Changing a nanobody against a cupin type-2 domain-containing protein

The target is a cupin type-2 domain-containing protein, with this sequence: MKIKRNGSDPSAKGPADYFTGTVRIDAPFQGTIPAQVSGATVTFEPGARTAWHTHPLGQTLIVLSGSGRAQREGGAVEEIRAGDIIWFEPGEKHWHGASATTAMTHIAIAEALDGKVVDWMEKVTDEQYRG

The starting nanobody, numbered sequentially along its chain, is: QVQLVESGGGLVQPGGSLRLSCAASGFTFEIDQMNWYRQVPGQGLEWVTSIDSDGNTLYADSVKGRFTVSRDNPKSTVSLQMNSLKPEDTGVYYCMANQLPSYFTFHWGQGTQVTVSS

Folding the sequences together gives this model.
């Protein structure tokens, strides 16, 4: 049994290549082999969001606080709120982030397939973000 | 600043061996999962092997039993021993770190060429 203590890792800033706006990444974790699961706690300032991306084995979000927005390619922008669990299908192009007016924090969990966990794509424009 | 530098590539005949090395700096190497990938001509980027901070390993089916990954935490190096090399193993081999504090952010080396040809 391994316990990841909250606050035991330095907070990291989300790279500008993969995020718009200010994003904090905290409590990163990696399962031991043969498990290929990994994740972190991600906090988005109002208006901040990921780029478009896919996960070969899908992605789970667990919203811890605040209000956010998410969208799959070809779908509407959907509101997500504290207590929600969001599942993105394998290969489903999507993005997620905070609402325009409130911060949002979620846990993100994904699995690697043949060493690959994510494909990062283009930034989400302000028009796309507004929906 | 994070740096990963691969070495040890070269030309080898089928059935031969090579040992690749990856020197890491600028991060907490001993807690990170380290990975080897290869770019095979005419194919996409292919995962080869991983080694976690506890020394557990995972291999692609195509290399299992022929390749051995290891790490030396005091020297901040990861190595790939490649035996019984085949022409299909030809490609550019990259070292990659799963930098844990920057979830879904990866650091890549510049690669080292491996050519298996008679």
């Amino acid at each position: 049994m391994k316990i990841k203590r909250n606050g035991s890792d330095p907070s990291a800033k989300g790279p500008a290549d993969y995020f718009t706006g200010t994003v904090r990444i905290d409590a990163p974790f990696q399962g031991t082999i043969p498990a290929q699961v990994s994740g972190a706690t991600v906090t988005f300032e109002p208006g901040a969001r990921t780029a478009w991306h896919t996960h070969p084995l899908g992605q789970t979000l667990i919203v811890l606080s605040g209000s956010g927005r998410a969208q799959r390619e070809g779908g509407a922008v959907e509101e997500i709120r504290a207590g929600d669990i969001i599942w993105f299908e394998p290969g489903e192009k999507h993005w997620h982030g905070a609402s325009a007016t409130t911060a949002m924090t979620h846990i993100a969990i994904a699995e690697a397939l043949d060493g690959k966990v994510v494909d990062w794509m283009e930034k989400v424009t302000d028009e796309q973000y507004r929906g | 600043q994070v740096q990963l530098v691969e070495s040890g590539g070269g030309l080898v005949q089928p059935g031969g061996s090579l040992r690749l090395s990856c020197a890491a700096s600028g991060f907490t190497f001993e807690i990170d999962q380290m990975n080897w990938y290869r770019q095979v001509p005419g194919q996409g980027l292919e995962w080869v092997t991983s080694i976690d901070s506890d020394g557990n390993t995972l291999y692609a089916d195509s290399v299992k039993g022929r390749f051995t990954v290891s790490r030396d935490n005091p020297k901040s190096t990861v190595s790939l021993q490649m035996n019984s090399l085949k022409p299909e193993d030809t490609g550019v081999y990259y070292c990659m770190a799963n930098q844990l504090p920057s979830y879904f952010t990866f650091h890549w080396g510049q690669g080292t060429q491996v050519t298996v040809s008679s």

All structures and binding effects described here are computed predictions, not measurements.

The first variant is P101N, in the binder's CDR3, where Pro101 only grazes the target's Ile25 and Pro28. It is predicted to be about as able to bind as the starting design, which remains the current lead. The nanobody adopts a different pose, with Asn101 against the target's Tyr18 and its backbone hydrogen-bonded to Trp120, but the rearrangement brings no apparent advantage.

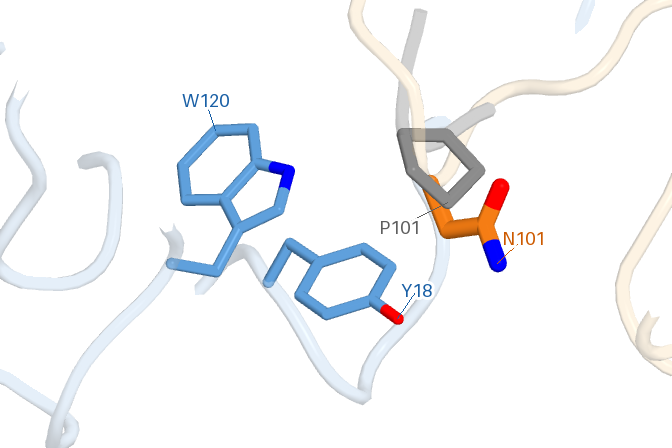
P101N near the target's Tyr18 and Trp120, with the earlier binder laid onto the new pose, the old side chain gray, the new one orange and target residues blue. In every panel, a dashed line is a polar contact in that particular model; a bond that most other predictions lack is treated as absent in the text.

L58V shortens a CDR2 leucine that rests against the target's Ile33 and Gln36. With this change, predicted affinity falls. No reliable pose emerges, but valine may be too short to cover the same surface.

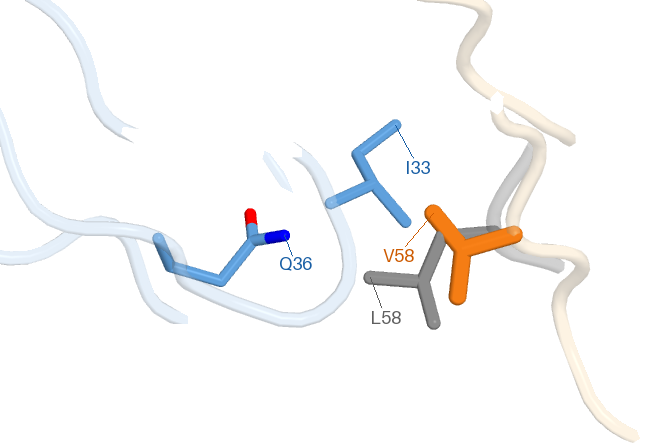
L58V with the target's Ile33 and Gln36.

D52G removes the side chain of Asp52 in CDR2, which lies against the target's Ile33 and hydrogen-bonds to its backbone. Versus the current lead, the variant is expected to bind far worse. Its placement is uncertain, though glycine can supply neither the carboxylate nor the packing, so an anchor is probably lost.

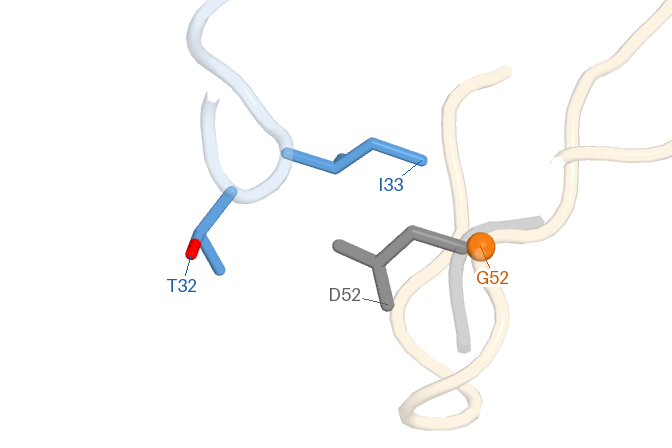
D52G with the target's Thr32 and Ile33.

I31K+Q33W alters CDR1, where Ile31 has no lasting target contact and Gln33 merely brushes the target's Gln30. The pair boosts predicted binding and becomes the current lead. Lys31 forms a salt bridge with the target's Asp9, and Trp33 lies against its Gln30, Ile33 and Gln36. The binder's framework Tyr37 moves its hydrogen bond from the backbone of the target's Gly115 to that of Asp114, while the binder's Trp47 loses touch with Gly115 and its Asn98 with Gln30. A complementary charge and a broad ring may both put underused positions to work, but their shares cannot be separated.

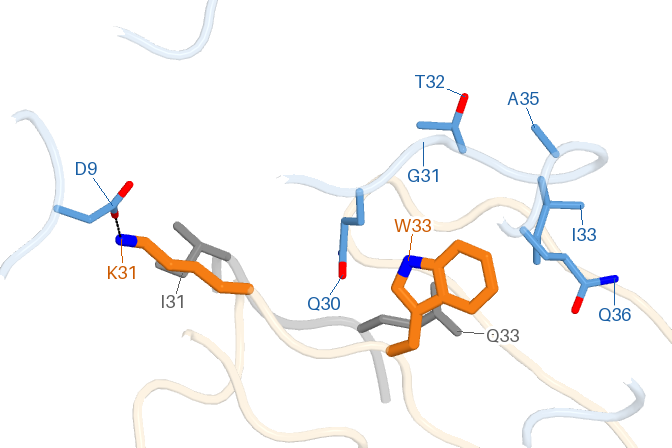
I31K+Q33W with target residues including Asp9, Gln30, Ile33 and Gln36.

D52S+F104Y changes Asp52, the partner of the target's Ile33, along with Phe104 in CDR3. Phe104 contacts the target's His55, Ala108, Val118 and Trp120, and its backbone hydrogen-bonds to Trp120. With the current lead as the baseline, the pair sharply lowers predicted affinity and yields no dependable pose. The earlier glycine result casts suspicion on the loss of Asp52, although this variant cannot isolate it.

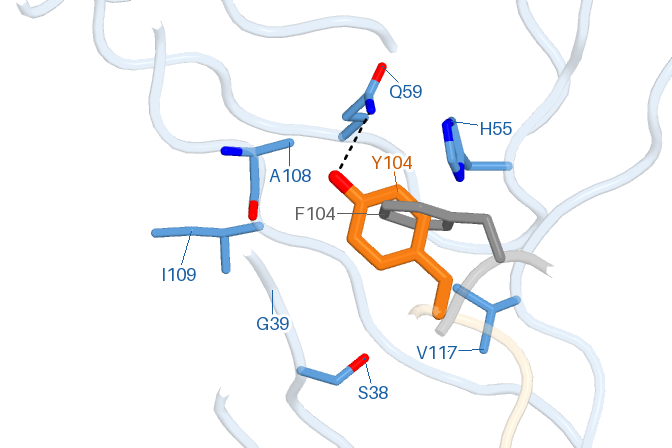
The F104Y change with target residues including Ser38, His55, Ala108 and Val117.

N35K places a long, positive side chain at a CDR1 position where asparagine just reaches the target's Gly115. This is predicted to leave the binder much less able to bind. The complex cannot be modelled with confidence, but lysine may be too large for the space or costly to bury without a negative partner.

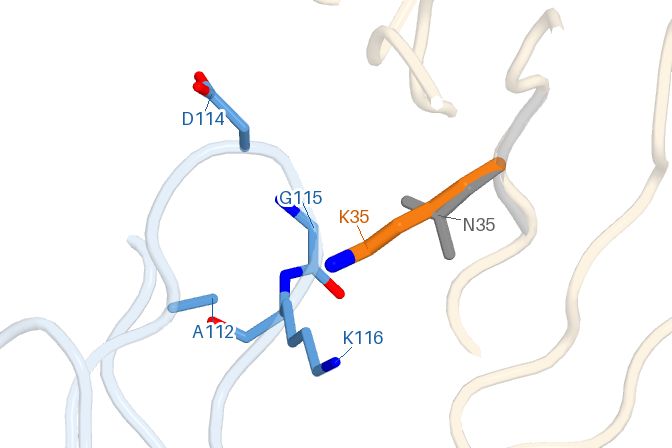
N35K laid onto the earlier design's pose, with the target's Ala112, Asp114, Gly115 and Lys116.

P101H returns to the CDR3 proline, which in the current lead skims the target's Ala12, Ile25, Pro28 and Ala40. With histidine, computed affinity rises, and the change is carried forward. His101 settles against the target's Pro28, and the binder's Tyr103 gains contact with the target's Phe19, Ile25 and Val42. Since asparagine gave no benefit in the starting design, removing proline is probably not enough. The flat ring may help seat the loop.

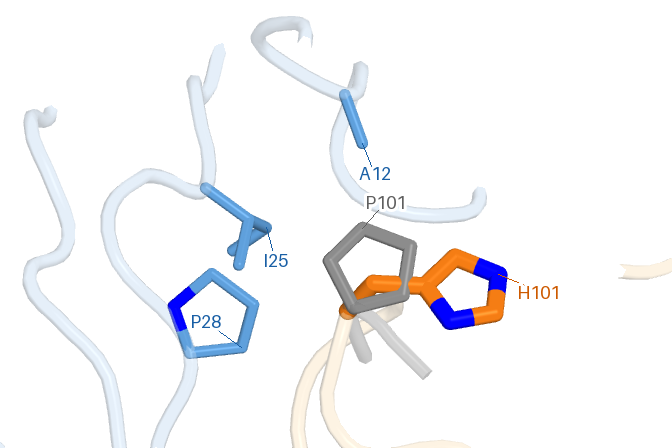
P101H with the target's Ala12, Ile25 and Pro28.

K31T+S53T replaces Lys31, which has a salt bridge to the target's Asp9 and a backbone hydrogen bond to its Gln30, and Ser53 in CDR2, which lightly touches Gln30. The variant is expected to bind about as well as the current lead and is not adopted. Both threonines only graze Gln30. The salt bridge therefore seems dispensable, hinting that Trp33 supplied more of the earlier CDR1 gain.

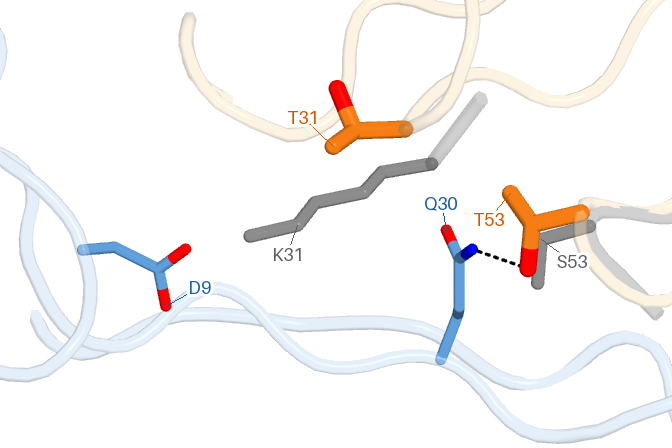
K31T+S53T with the target's Asp9 and Gln30.

K31R+D52N swaps the lysine paired with the target's Asp9 and the aspartate that contacts its Thr32 and Ile33, each for a close relative. Together they greatly reduce predicted binding. Arg31 keeps the salt bridge, but Asn52 loses the hydrogen bond to Ile33 and sits only loosely along the target's loop. The binder's Ser53 gains a hydrogen bond to the target's Gln30, while Trp33 loses contact with that residue. Position 52 is the likelier cause, as every variant lacking its aspartate has fared badly. A charged carboxylate may accept the backbone hydrogen bond better than a neutral amide.

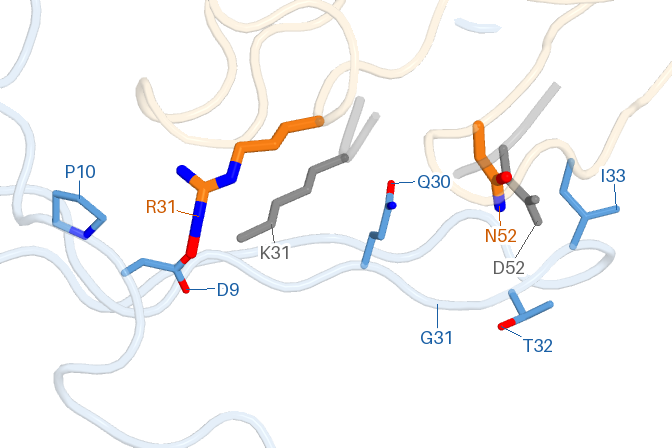
K31R+D52N with target residues including Asp9, Gln30, Thr32 and Ile33.

F104Y, now on its own, adds a hydroxyl to a ring that contacts the target's Gly39, His55, Ala110, Val117 and Val118, at a position whose backbone bonds to Trp120. It keeps predicted affinity near baseline, so Phe104 stays. Tyr104 hydrogen-bonds to the side chain and backbone of the target's Ser38 and still meets both valines. However, the binder's Asn98 loses a hydrogen bond to the target's Gly115, and its Thr105 loses contact with Tyr18. Gains and losses may cancel, which further implicates D52S in the earlier pair.

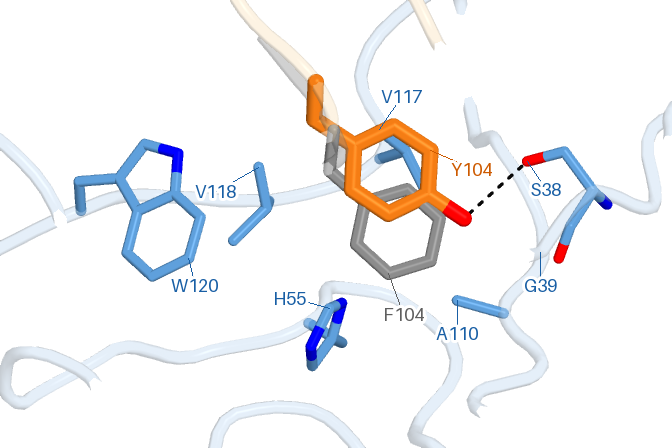
F104Y with target residues including Ser38, Val117, Val118 and Trp120.

F106D puts an acid in place of a CDR3 phenylalanine lying against the target's Lys116 and Val118. It is predicted to make the binder better able to bind, and becomes the current lead. Asp106 stays against Lys116 and adds a salt bridge to it. The binder's Phe104 trades the target's His55 and Ala110 for Ser38, and Tyr103 loses contact with Ile25. Beside this lysine, an opposite charge appears more useful than a hydrophobic ring.

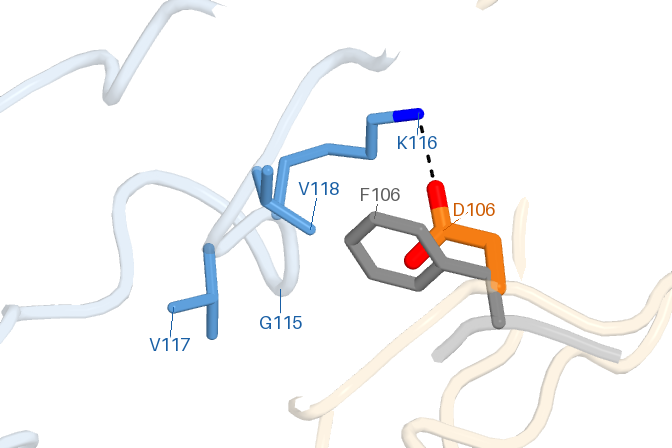
F106D with the target's Gly115, Lys116, Val117 and Val118.

N98P+T105P brings prolines into CDR3. Asn98 hydrogen-bonds to the backbone of the target's Gly115, while Thr105 touches its Tyr18 and hydrogen-bonds to Trp120. With this pair, modelled affinity falls. The pose shifts, leaving Pro98 without a stable contact and Pro105 against the target's Pro15. The binder's Tyr37 and Trp47 return to the target's Gly115, and Phe104 leaves Ser38 and Gly39 for Ile25. Lost hydrogen bonds and a more constrained backbone could both contribute, and neither proline can be singled out.

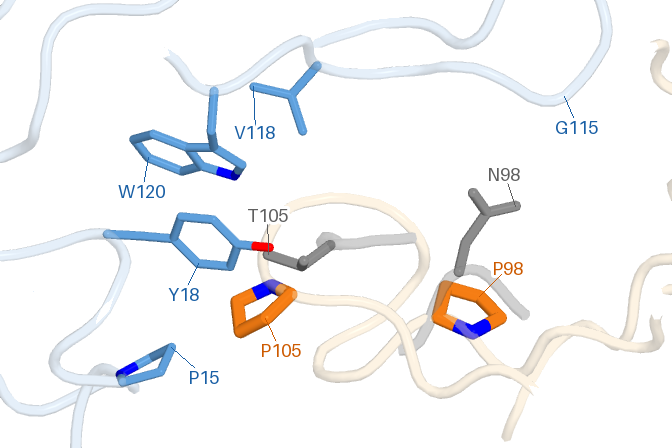
N98P+T105P with target residues including Pro15, Tyr18, Gly115 and Trp120.

D54W replaces a CDR2 aspartate that forms a salt bridge with the target's Lys2 and touches its Thr32. The variant is expected to bind about equally well, and the current lead stands. Trp54 rests against the same residues, so packing may compensate for the lost charge pair.

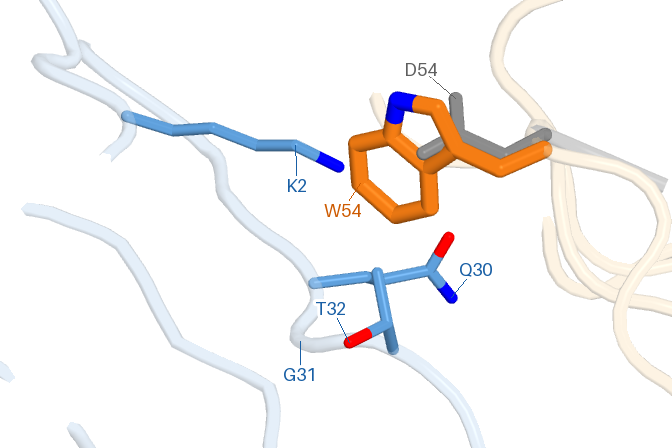
D54W with the target's Lys2, Gln30, Gly31 and Thr32.

N56W+L100W enlarges Asn56 in CDR2, which touches the target's Ile33, and Leu100 in CDR3, which meets its Pro28 and Gln30. The pair strongly reduces predicted binding. Trp56 still touches Ile33, and Trp100 reaches Gln30, Ser38 and Val117 but leaves Pro28. The binder's Tyr103 and Phe104 even regain the contacts they lost with F106D. The contacts do not explain the drop, and either change could be responsible.

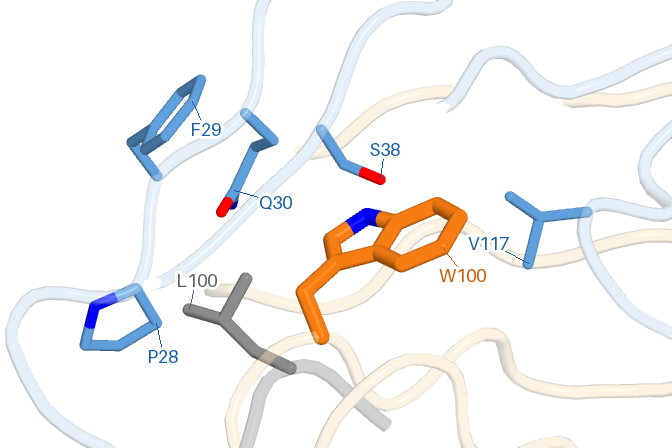
The L100W change with target residues including Pro28, Gln30, Ser38 and Val117.

S50W introduces a large ring in CDR2, where serine makes only slight contact with the target's Ile33 and Gly115. Relative to the current lead, it lowers computed affinity steeply. Trp50 reaches the target's Ile33, Gln36 and Ala112, but the binder's Trp33 slips from Ile33 toward Ser38, and Leu58 loses Gln36. The new ring seems to displace neighbors that already cover this surface well.

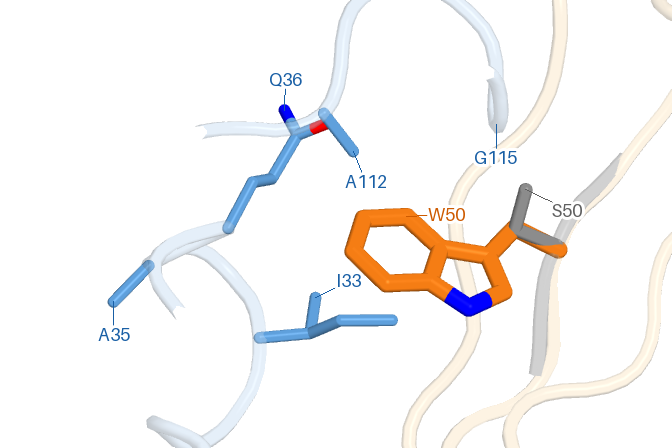
S50W with target residues including Ile33, Gln36, Ala112 and Gly115.

The best design overall carries I31K+Q33W+P101H+F106D. It is predicted to bind far better than the starting nanobody, with moderate confidence in the modelled interface.

Its sequence is: QVQLVESGGGLVQPGGSLRLSCAASGFTFEKDWMNWYRQVPGQGLEWVTSIDSDGNTLYADSVKGRFTVSRDNPKSTVSLQMNSLKPEDTGVYYCMANQLHSYFTDHWGQGTQVTVSS

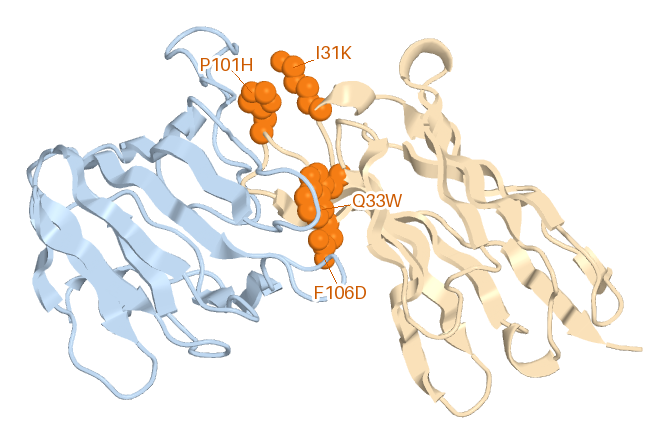
The final complex, with the target pale blue, the binder pale orange and side chains that differ from the start as orange spheres.

The predictions favor a close fit around the target's loop from Gln30 to Gln36. Binder position 52 appears to need aspartate to bond with the Ile33 backbone, supported by leucine at 58 and probably a large aromatic at 33. In CDR3, they favor histidine at 101 against the target's Pro28, phenylalanine or tyrosine at 104 near Ser38 and Val117, and aspartate at 106 opposite Lys116. The binder's Tyr103, never varied, covers the target's Phe19, Val42, Ala108 and Trp120 and hydrogen-bonds to Gln59, while framework Tyr37 and Trp47 hold Asp114. The salt bridges from binder positions 31 and 54 appear optional.

The predictions argue against replacing Asp52, shortening Leu58, or putting lysine at 35 or tryptophan at 50. They also disfavor paired tryptophans at 56 and 100, and paired prolines in place of the hydrogen-bonding Asn98 and Thr105.